# Nanobody design against a HalOD1 output domain-containing protein

The target is a HalOD1 output domain-containing protein from Salinigranum halophilum.

Target sequence: MPLADHPAPSETALTTTWREERLEVDPATNTYRARCRADEVVSTAVVLTVAALRDCAPTDLPPLLTAVDPDALAGLVTHESTTAMTTFVYADCTVTVRSTGDVSVTPARRP

Starting nanobody, numbered sequentially rather than by an antibody scheme: QVQLQESGGGLVQAGGSLTLSCAVSGLTFSNAAIGWFRQAPGKEREFVAAIRWSDGSTYYTDSVKGRFTISRDNAKNTVFLQMNSLKPEDTAVYYCAALVKNIDPGTRTLEVNFYWGQGTQVTVSS

Computed backbone of the complex, before any changes:
Amino acid sequence: MPLADHPAPSETALTTTWREERLEVDPATNTYRARCRADEVVSTAVVLTVAALRDCAPTDLPPLLTAVDPDALAGLVTHESTTAMTTFVYADCTVTVRSTGDVSVTPARRP
Amino acid sequence: QVQLQESGGGLVQAGGSLTLSCAVSGLTFSNAAIGWFRQAPGKEREFVAAIRWSDGSTYYTDSVKGRFTISRDNAKNTVFLQMNSLKPEDTAVYYCAALVKNIDPGTRTLEVNFYWGQGTQVTVSS
Repeated sequence: MPLADHPAPSETALTTTWREERLEVDPATNTYRARCRADEVVSTAVVLTVAALRDCAPTDLPPLLTAVDPDALAGLVTHESTTAMTTFVYADCTVTVRSTGDVSVTPARRP
Repeated sequence: QVQLQESGGGLVQAGGSLTLSCAVSGLTFSNAAIGWFRQAPGKEREFVAAIRWSDGSTYYTDSVKGRFTISRDNAKNTVFLQMNSLKPEDTAVYYCAALVKNIDPGTRTLEVNFYWGQGTQVTVSS
């Protein structure tokens, strides 16, 4: 009997790896921070960071395109030391992306 | 490769209706969202509506809720935007868009890719 091919990593495993290897968490402000590298897509960094904060699979999140134009987001991230940034709400989180590639995510305020 | 082709744009009187279509080809993954953005002259492109391919969940910007309906035909790989009660402020170039999320087993990463159509003009005269 041939065995099934090995599956791709689960989305939960990808989120766990992202949390362990790429995130800095400030527990005082509940802020999740990551740096998008020059060879990475900033939309991926946003989705994985929000999924880590929400403790869910990336597929459980609403589509990113409901919250931001991904081309505008990619165009912002030049990896230069400028002050350009954008802030938007996605999946009940406040997301800030800076031109440096820095991504910061906090929960949106809820009573 | 994912390709998106819009059709159905045109000139319509305020209060009228129009249906946009987006033919999708090259989509090999079930984890995609297909939708519509619009760009009016001198404004940034803005989200209008989207449908998640896997489960049919729909999302709308507030200004079109109750007036626009997004739907899909899986047999033809086509997404539709039914636009009712059109207003002059709905005048824009409408773009079909796809967001595709894949897990790449070789790199062990989540890939998020975004694709645009070329746009179709919708003009609503008062």

All structures here, and all verdicts on whether a substitution strengthens, weakens or maintains binding, come from computation rather than measurement.

## The CDR3 loop

The first candidate carries L110N. In the starting design, the binder's Leu110 rests against the target's Leu48 and Pro58, and its backbone hydrogen-bonds to the target's Thr44. The substitution is expected to hurt, so the starting design remains the running best. No reliable pose emerges for Asn110. Asparagine is close to leucine in size, but its polar amide is probably a poor partner for this nonpolar patch.

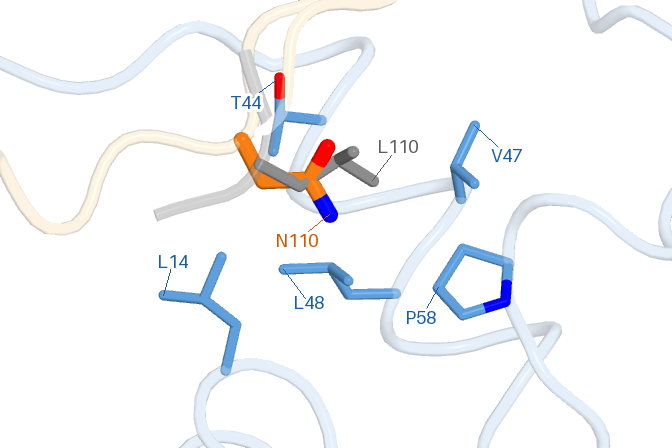
L110N beside target residues Leu14, Thr44, Val47, Leu48 and Pro58, with the old side chain in gray, the new one in orange and the target's residues in blue. Only one of the repeated predictions is pictured each time, with dashes for its possible hydrogen bonds; the text goes by what most predictions agree on, which may be fewer bonds.

F114K puts a flexible, positively charged side chain in place of Phe114, whose ring lies against the target's Pro70. This candidate is a poorer predicted binder and is set aside. Its placement on the target is uncertain, so no contacts can explain the result. The acidic target residues Asp69 and Asp71 are nearby, but that is apparently not enough to make lysine useful.

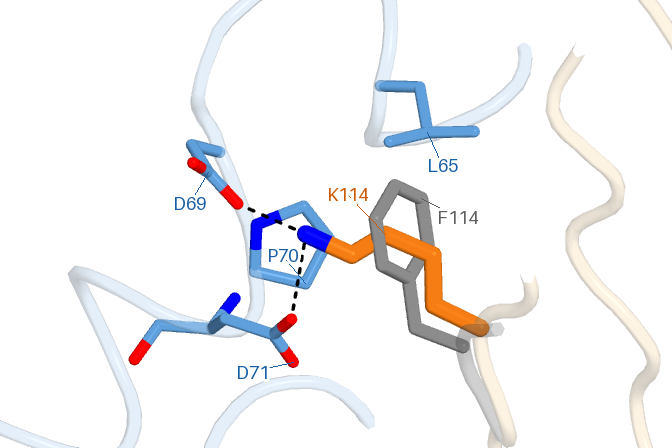
F114K with target residues Leu65, Asp69, Pro70 and Asp71.

The binder's Ile103 touches Pro9, Glu11 and Leu14 near the target's N-terminus. Replacing it with glutamine, I103Q, is expected to hurt, and isoleucine stays. Again the complex cannot be modelled with confidence. A branched hydrocarbon may simply cover the proline and leucine better than an amide that prefers water.

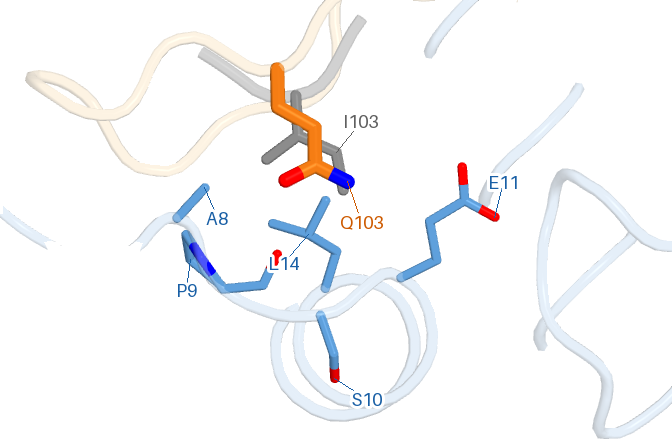
I103Q with target residues Ala8, Pro9, Ser10, Glu11 and Leu14.

K101I removes a lysine that donates a hydrogen bond to the backbone of the target's Pro58. The result is a far better predicted binder, which becomes the running best. Ile101 packs against the target's Thr59, and other contacts shift. The binder's Arg52 gains a hydrogen bond to the Thr59 backbone, while its Leu110 and Val112 reach the target's Leu14 and Val47, respectively. In exchange, Ile103 leaves the target's Pro9, and Leu110 loses its backbone bond to Thr44. A compact nonpolar side chain plausibly lets the loop settle more snugly, which could outweigh an exposed hydrogen bond that water can readily replace.

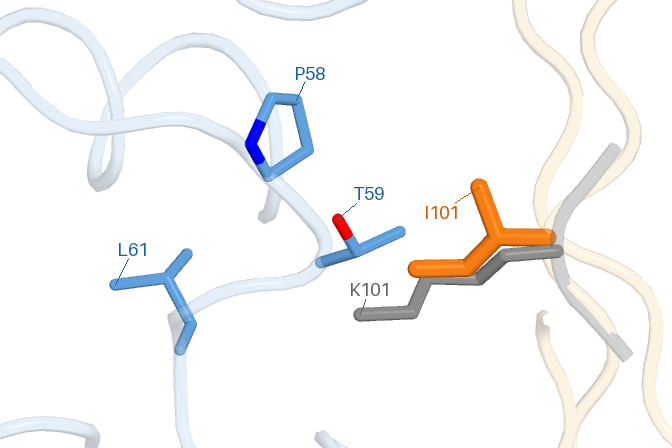
K101I with target residues Pro58, Thr59 and Leu61.

## CDR2 and the margin of CDR3

In CDR2, the binder's Tyr59 lies across the target's Pro62, Pro63 and Thr66. The next candidate adds Y59L to the K101I design. It is expected to hurt badly, and tyrosine is retained. There is no dependable pose to inspect, but aromatic faces often stack well on proline rings, and leucine may be too short and too branched to do the same.

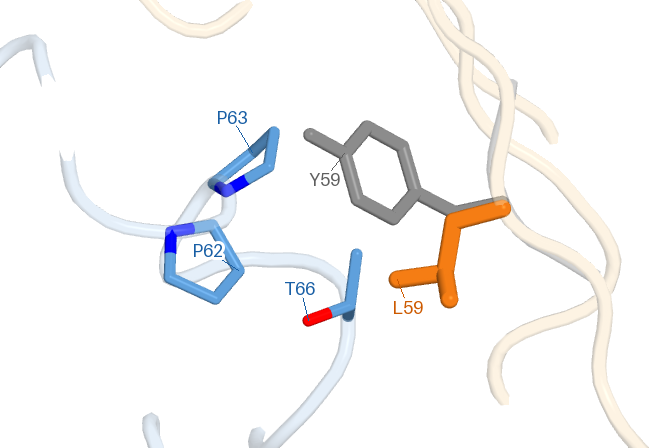
Y59L, with the variant laid onto the earlier design's pose, near target residues Pro62, Pro63 and Thr66.

E111S shortens a CDR3 glutamate that only grazes the target's Thr44. Predicted binding is about the same, and the running best keeps Glu111. Serine grazes Thr44 too. Elsewhere, the binder's Leu99, Phe114 and Trp116 lose contact with the target's Pro63, Leu64 and Pro70, respectively, at no evident cost. The glutamate's charge seems to contribute little.

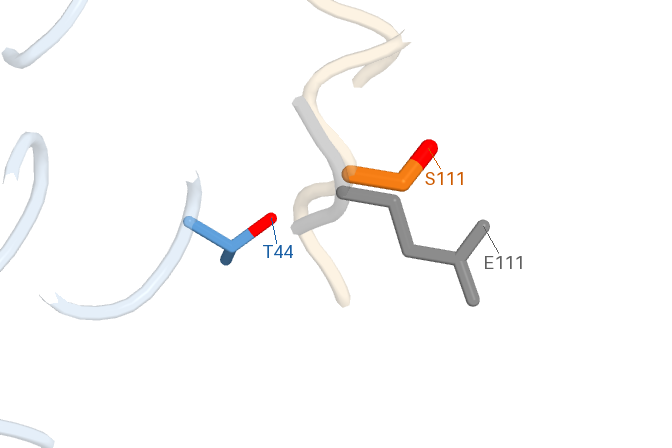
E111S with target residue Thr44.

Y59F removes only the hydroxyl from the tyrosine that covers the target's Pro62, Pro63 and Thr66. This substitution is expected to be neutral and is not carried forward. Phe59 still meets Pro63 and Thr66, although the Pro62 contact disappears, as does the bond from the binder's Arg52 to the target's Thr59 backbone. Read alongside Y59L, this suggests that the aromatic ring matters much more than the hydroxyl.

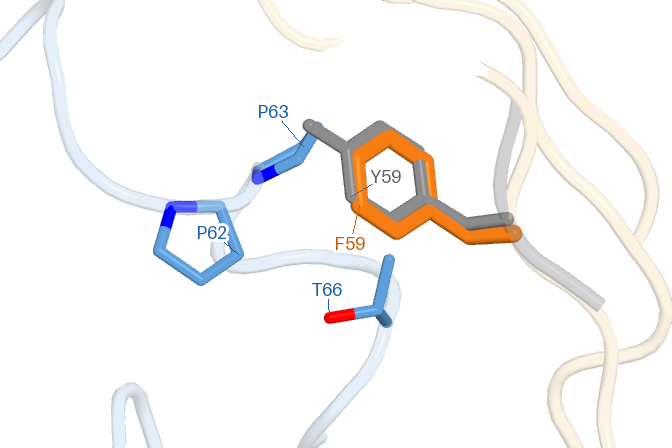
Y59F with target residues Pro62, Pro63 and Thr66.

## The base of CDR3

In the running best, the binder's Phe114 touches the target's Ser43, Leu64, Leu65 and Pro70. F114D exchanges that ring for a short acidic side chain. It is expected to help, and it joins K101I in the running best. Asp114 keeps only the Pro70 contact and sits close to the like charge of the target's Asp71. The binder's Leu99 also loses the target's Pro63, and Trp116 loses Pro70. These contacts do not explain the gain. A short side chain may suit the position better than phenylalanine or lysine, though lysine was tested before K101I was present.

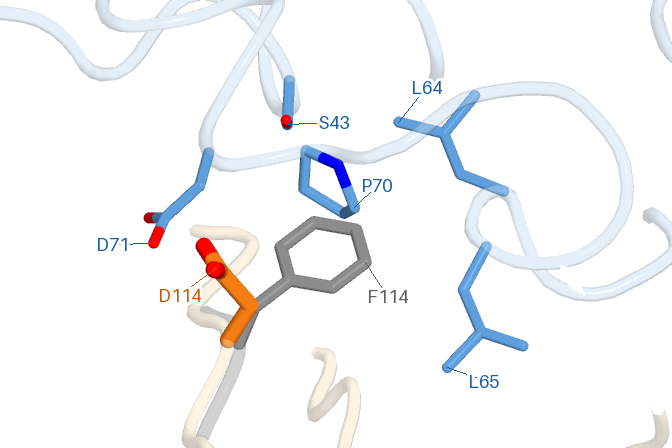
F114D with target residues Ser43, Leu64, Leu65, Pro70 and Asp71.

At the other end of the loop, the binder's Leu99 packs against the target's Leu64 and Leu65. L99E introduces a carboxylate there. The candidate is a better predicted binder, and the running best now carries K101I, F114D and L99E. Glu99 preserves the leucine contacts, adds the target's Pro63 and hydrogen-bonds to the backbone of Leu64 and Leu65. The likely reason for the gain is that backbone NH groups offer good partners for a carboxylate, even where the side chains are nonpolar.

Elsewhere, the binder's Ile103 picks up the target's Leu14, Trp116 regains Pro70, and Asp114 no longer sits close to Asp71. The binder's Asn31 loses a contact with the target's Thr59.

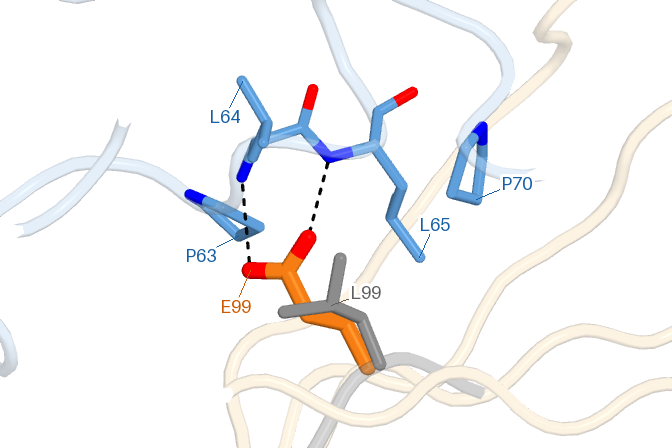
L99E with target residues Pro63, Leu64, Leu65 and Pro70.

## CDR2 and the target's proline pair

Y59K offers lysine in place of the binder's ring over the target's Pro62, Pro63 and Thr66. The substitution is expected to hurt and is discarded. Lys59 reaches Thr66 but neither proline. Leucine and lysine both fall short where phenylalanine suffices, supporting the inference that this surface favors a flat aromatic face.

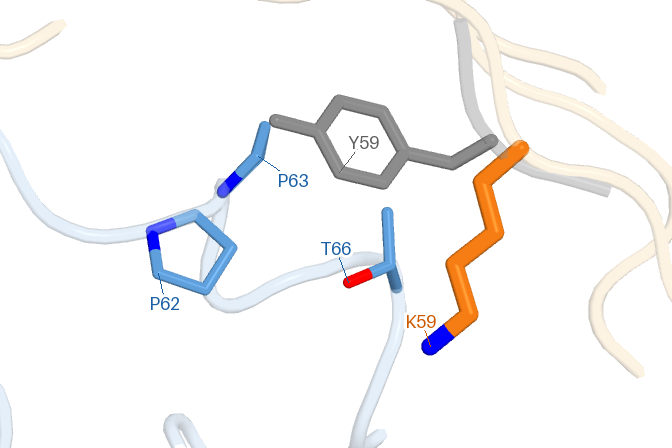
Y59K with target residues Pro62, Pro63 and Thr66.

The binder's Arg52 hydrogen-bonds to the backbone of the target's Thr59 and Leu61, and R52E reverses its charge. Predicted binding changes little, so the running best retains arginine. Glu52 gives up those bonds and rests against the target's Pro63 instead. Either the new packing compensates or the bonds are worth little, and this candidate cannot distinguish the two.

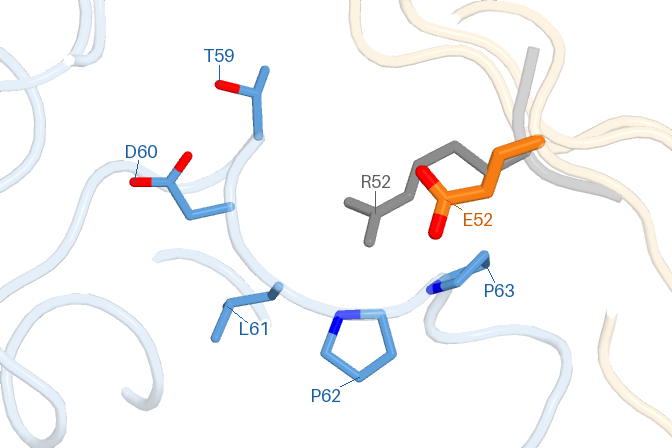
R52E with target residues Thr59, Asp60, Leu61, Pro62 and Pro63.

## Along CDR3

T109G strips the side chain from a threonine that just brushes the target's Leu14. It is expected neither to help nor to hurt, and it is not adopted. Gly109 remains in similarly faint contact, suggesting that the threonine adds little to the interface.

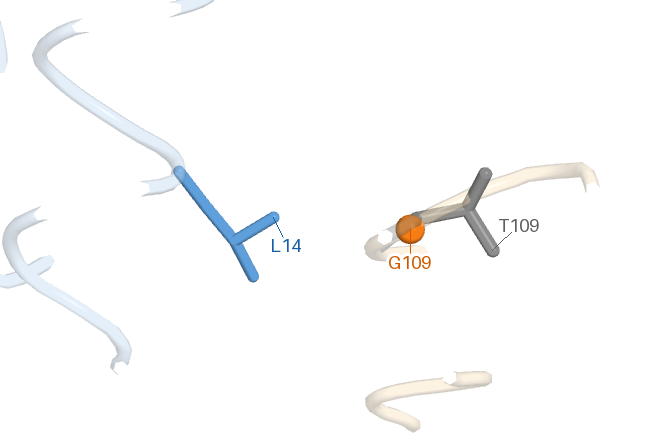
T109G with target residue Leu14.

A98M enlarges an alanine that makes only marginal contact with the target's Leu65. The candidate is a comparable predicted binder, and Ala98 stays. Methionine engages Leu65 no more than alanine does, so its extra bulk probably lies away from the target.

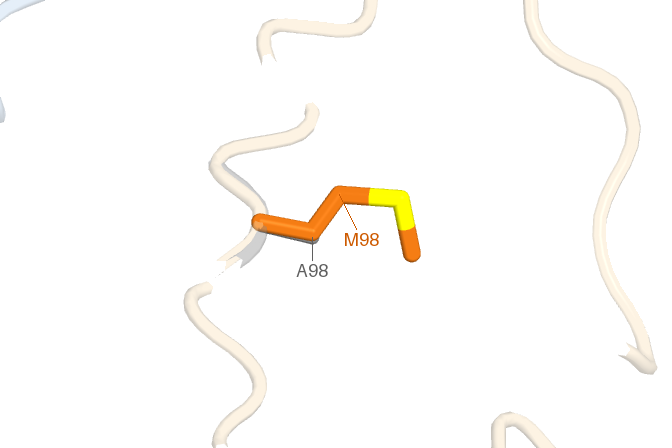
A98M, with no target residue close enough to be drawn.

The binder's Asn113 skims the target's Val41, and N113G removes its side chain. The expected effect is negligible, leaving the running best unchanged. Gly113 has no persistent contact with the target, which implies that the original touch is dispensable.

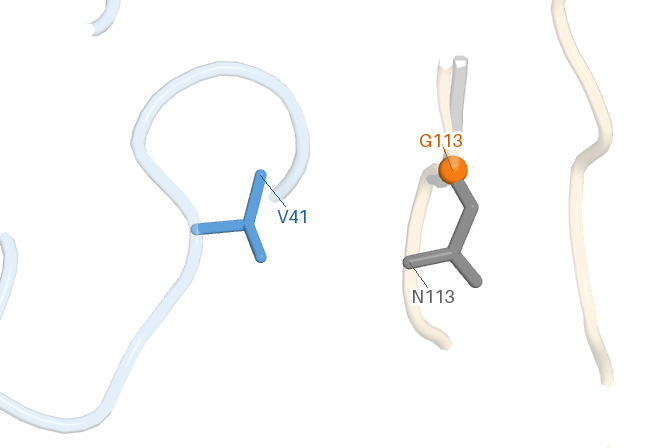
N113G with target residue Val41.

E99F replaces the glutamate that packs on the target's Pro63, Leu64 and Leu65 and bonds to the backbone of those leucines. This is a far poorer predicted binder, so Glu99 is kept. Phe99 touches the same residues but cannot form the hydrogen bonds. The binder's Asp114 is again close to the target's Asp71, and Trp116 loses Pro70, while Asn31 regains Thr59. Glutamate outperforms both leucine and phenylalanine here, which points to the backbone bonds as its main advantage. The ring's bulk may add a further penalty.

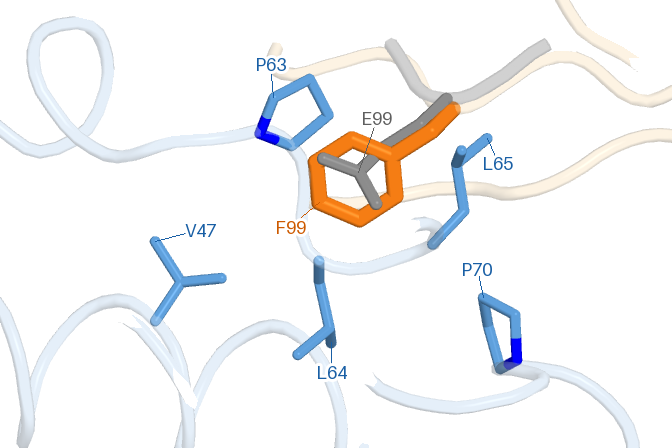
E99F with target residues Val47, Pro63, Leu64, Leu65 and Pro70.

D114N neutralizes the binder's aspartate that rests on the target's Pro70. It is expected to make no appreciable difference, and aspartate is retained. Asn114 keeps the Pro70 contact. The earlier gain from F114D therefore seems more likely to reflect a short polar side chain than a negative charge.

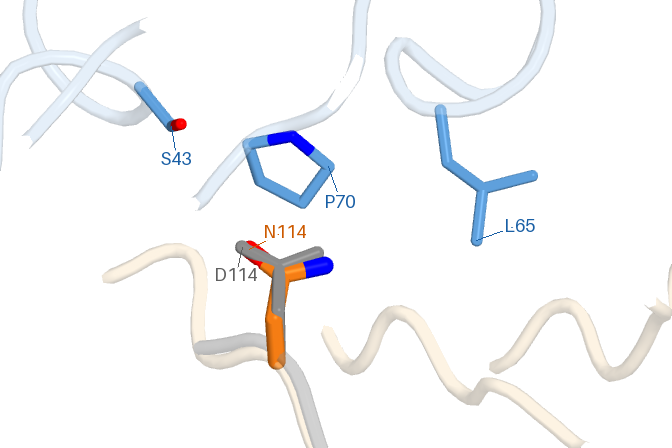
D114N with target residues Ser43, Leu65 and Pro70.

## What this target wants from a binder

The best design overall combines L99E, K101I and F114D. It is a far better predicted binder than the starting nanobody, and its interface is modelled with confidence.

Final sequence: QVQLQESGGGLVQAGGSLTLSCAVSGLTFSNAAIGWFRQAPGKEREFVAAIRWSDGSTYYTDSVKGRFTISRDNAKNTVFLQMNSLKPEDTAVYYCAAEVINIDPGTRTLEVNDYWGQGTQVTVSS

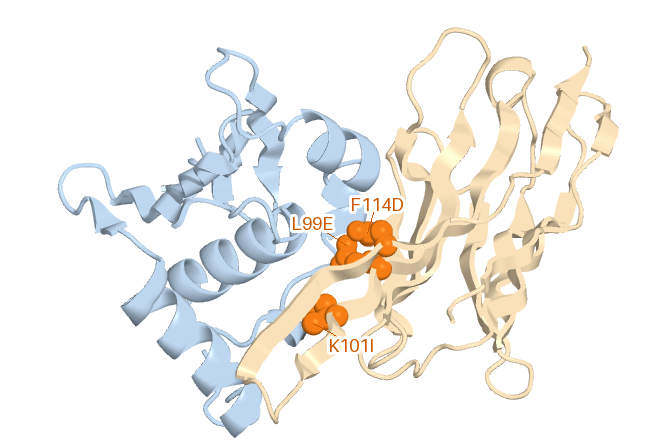
The whole final complex, with the target in pale blue, the binder in pale orange and the side chains that differ from the start as orange spheres.

The predictions favor nonpolar side chains through the middle of CDR3. The binder's Ile101 meets the target's Thr59, Ile103 meets Glu11 and Leu14, and Leu110 covers Leu14, Leu48 and Pro58. At the base of the loop, they favor glutamate at binder position 99, where it can bond to the backbone of the target's Leu64 and Leu65, and a short aspartate or asparagine at position 114, against the target's Pro70. In CDR2, binder position 59 is best served by tyrosine or phenylalanine over the target's Pro63 and Thr66.

Other contacts persist in the models, but their importance is untested. The binder's Val112 packs against the target's Ser43, Thr44 and Val47, and Ala33 touches Pro63. In the framework, Phe37 and Phe47 flank the target's Leu65, Arg45 forms salt bridges with Asp69 and Asp71, and Trp116 hydrogen-bonds to Asp71.

Binder positions 52, 98, 109, 111 and 113 each tolerate the substitution tried, with no predicted gain. The predictions argue against polar amides at binder positions 103 and 110, lysine at 101 or 114, leucine or lysine at 59, and a nonpolar residue at 99, especially phenylalanine.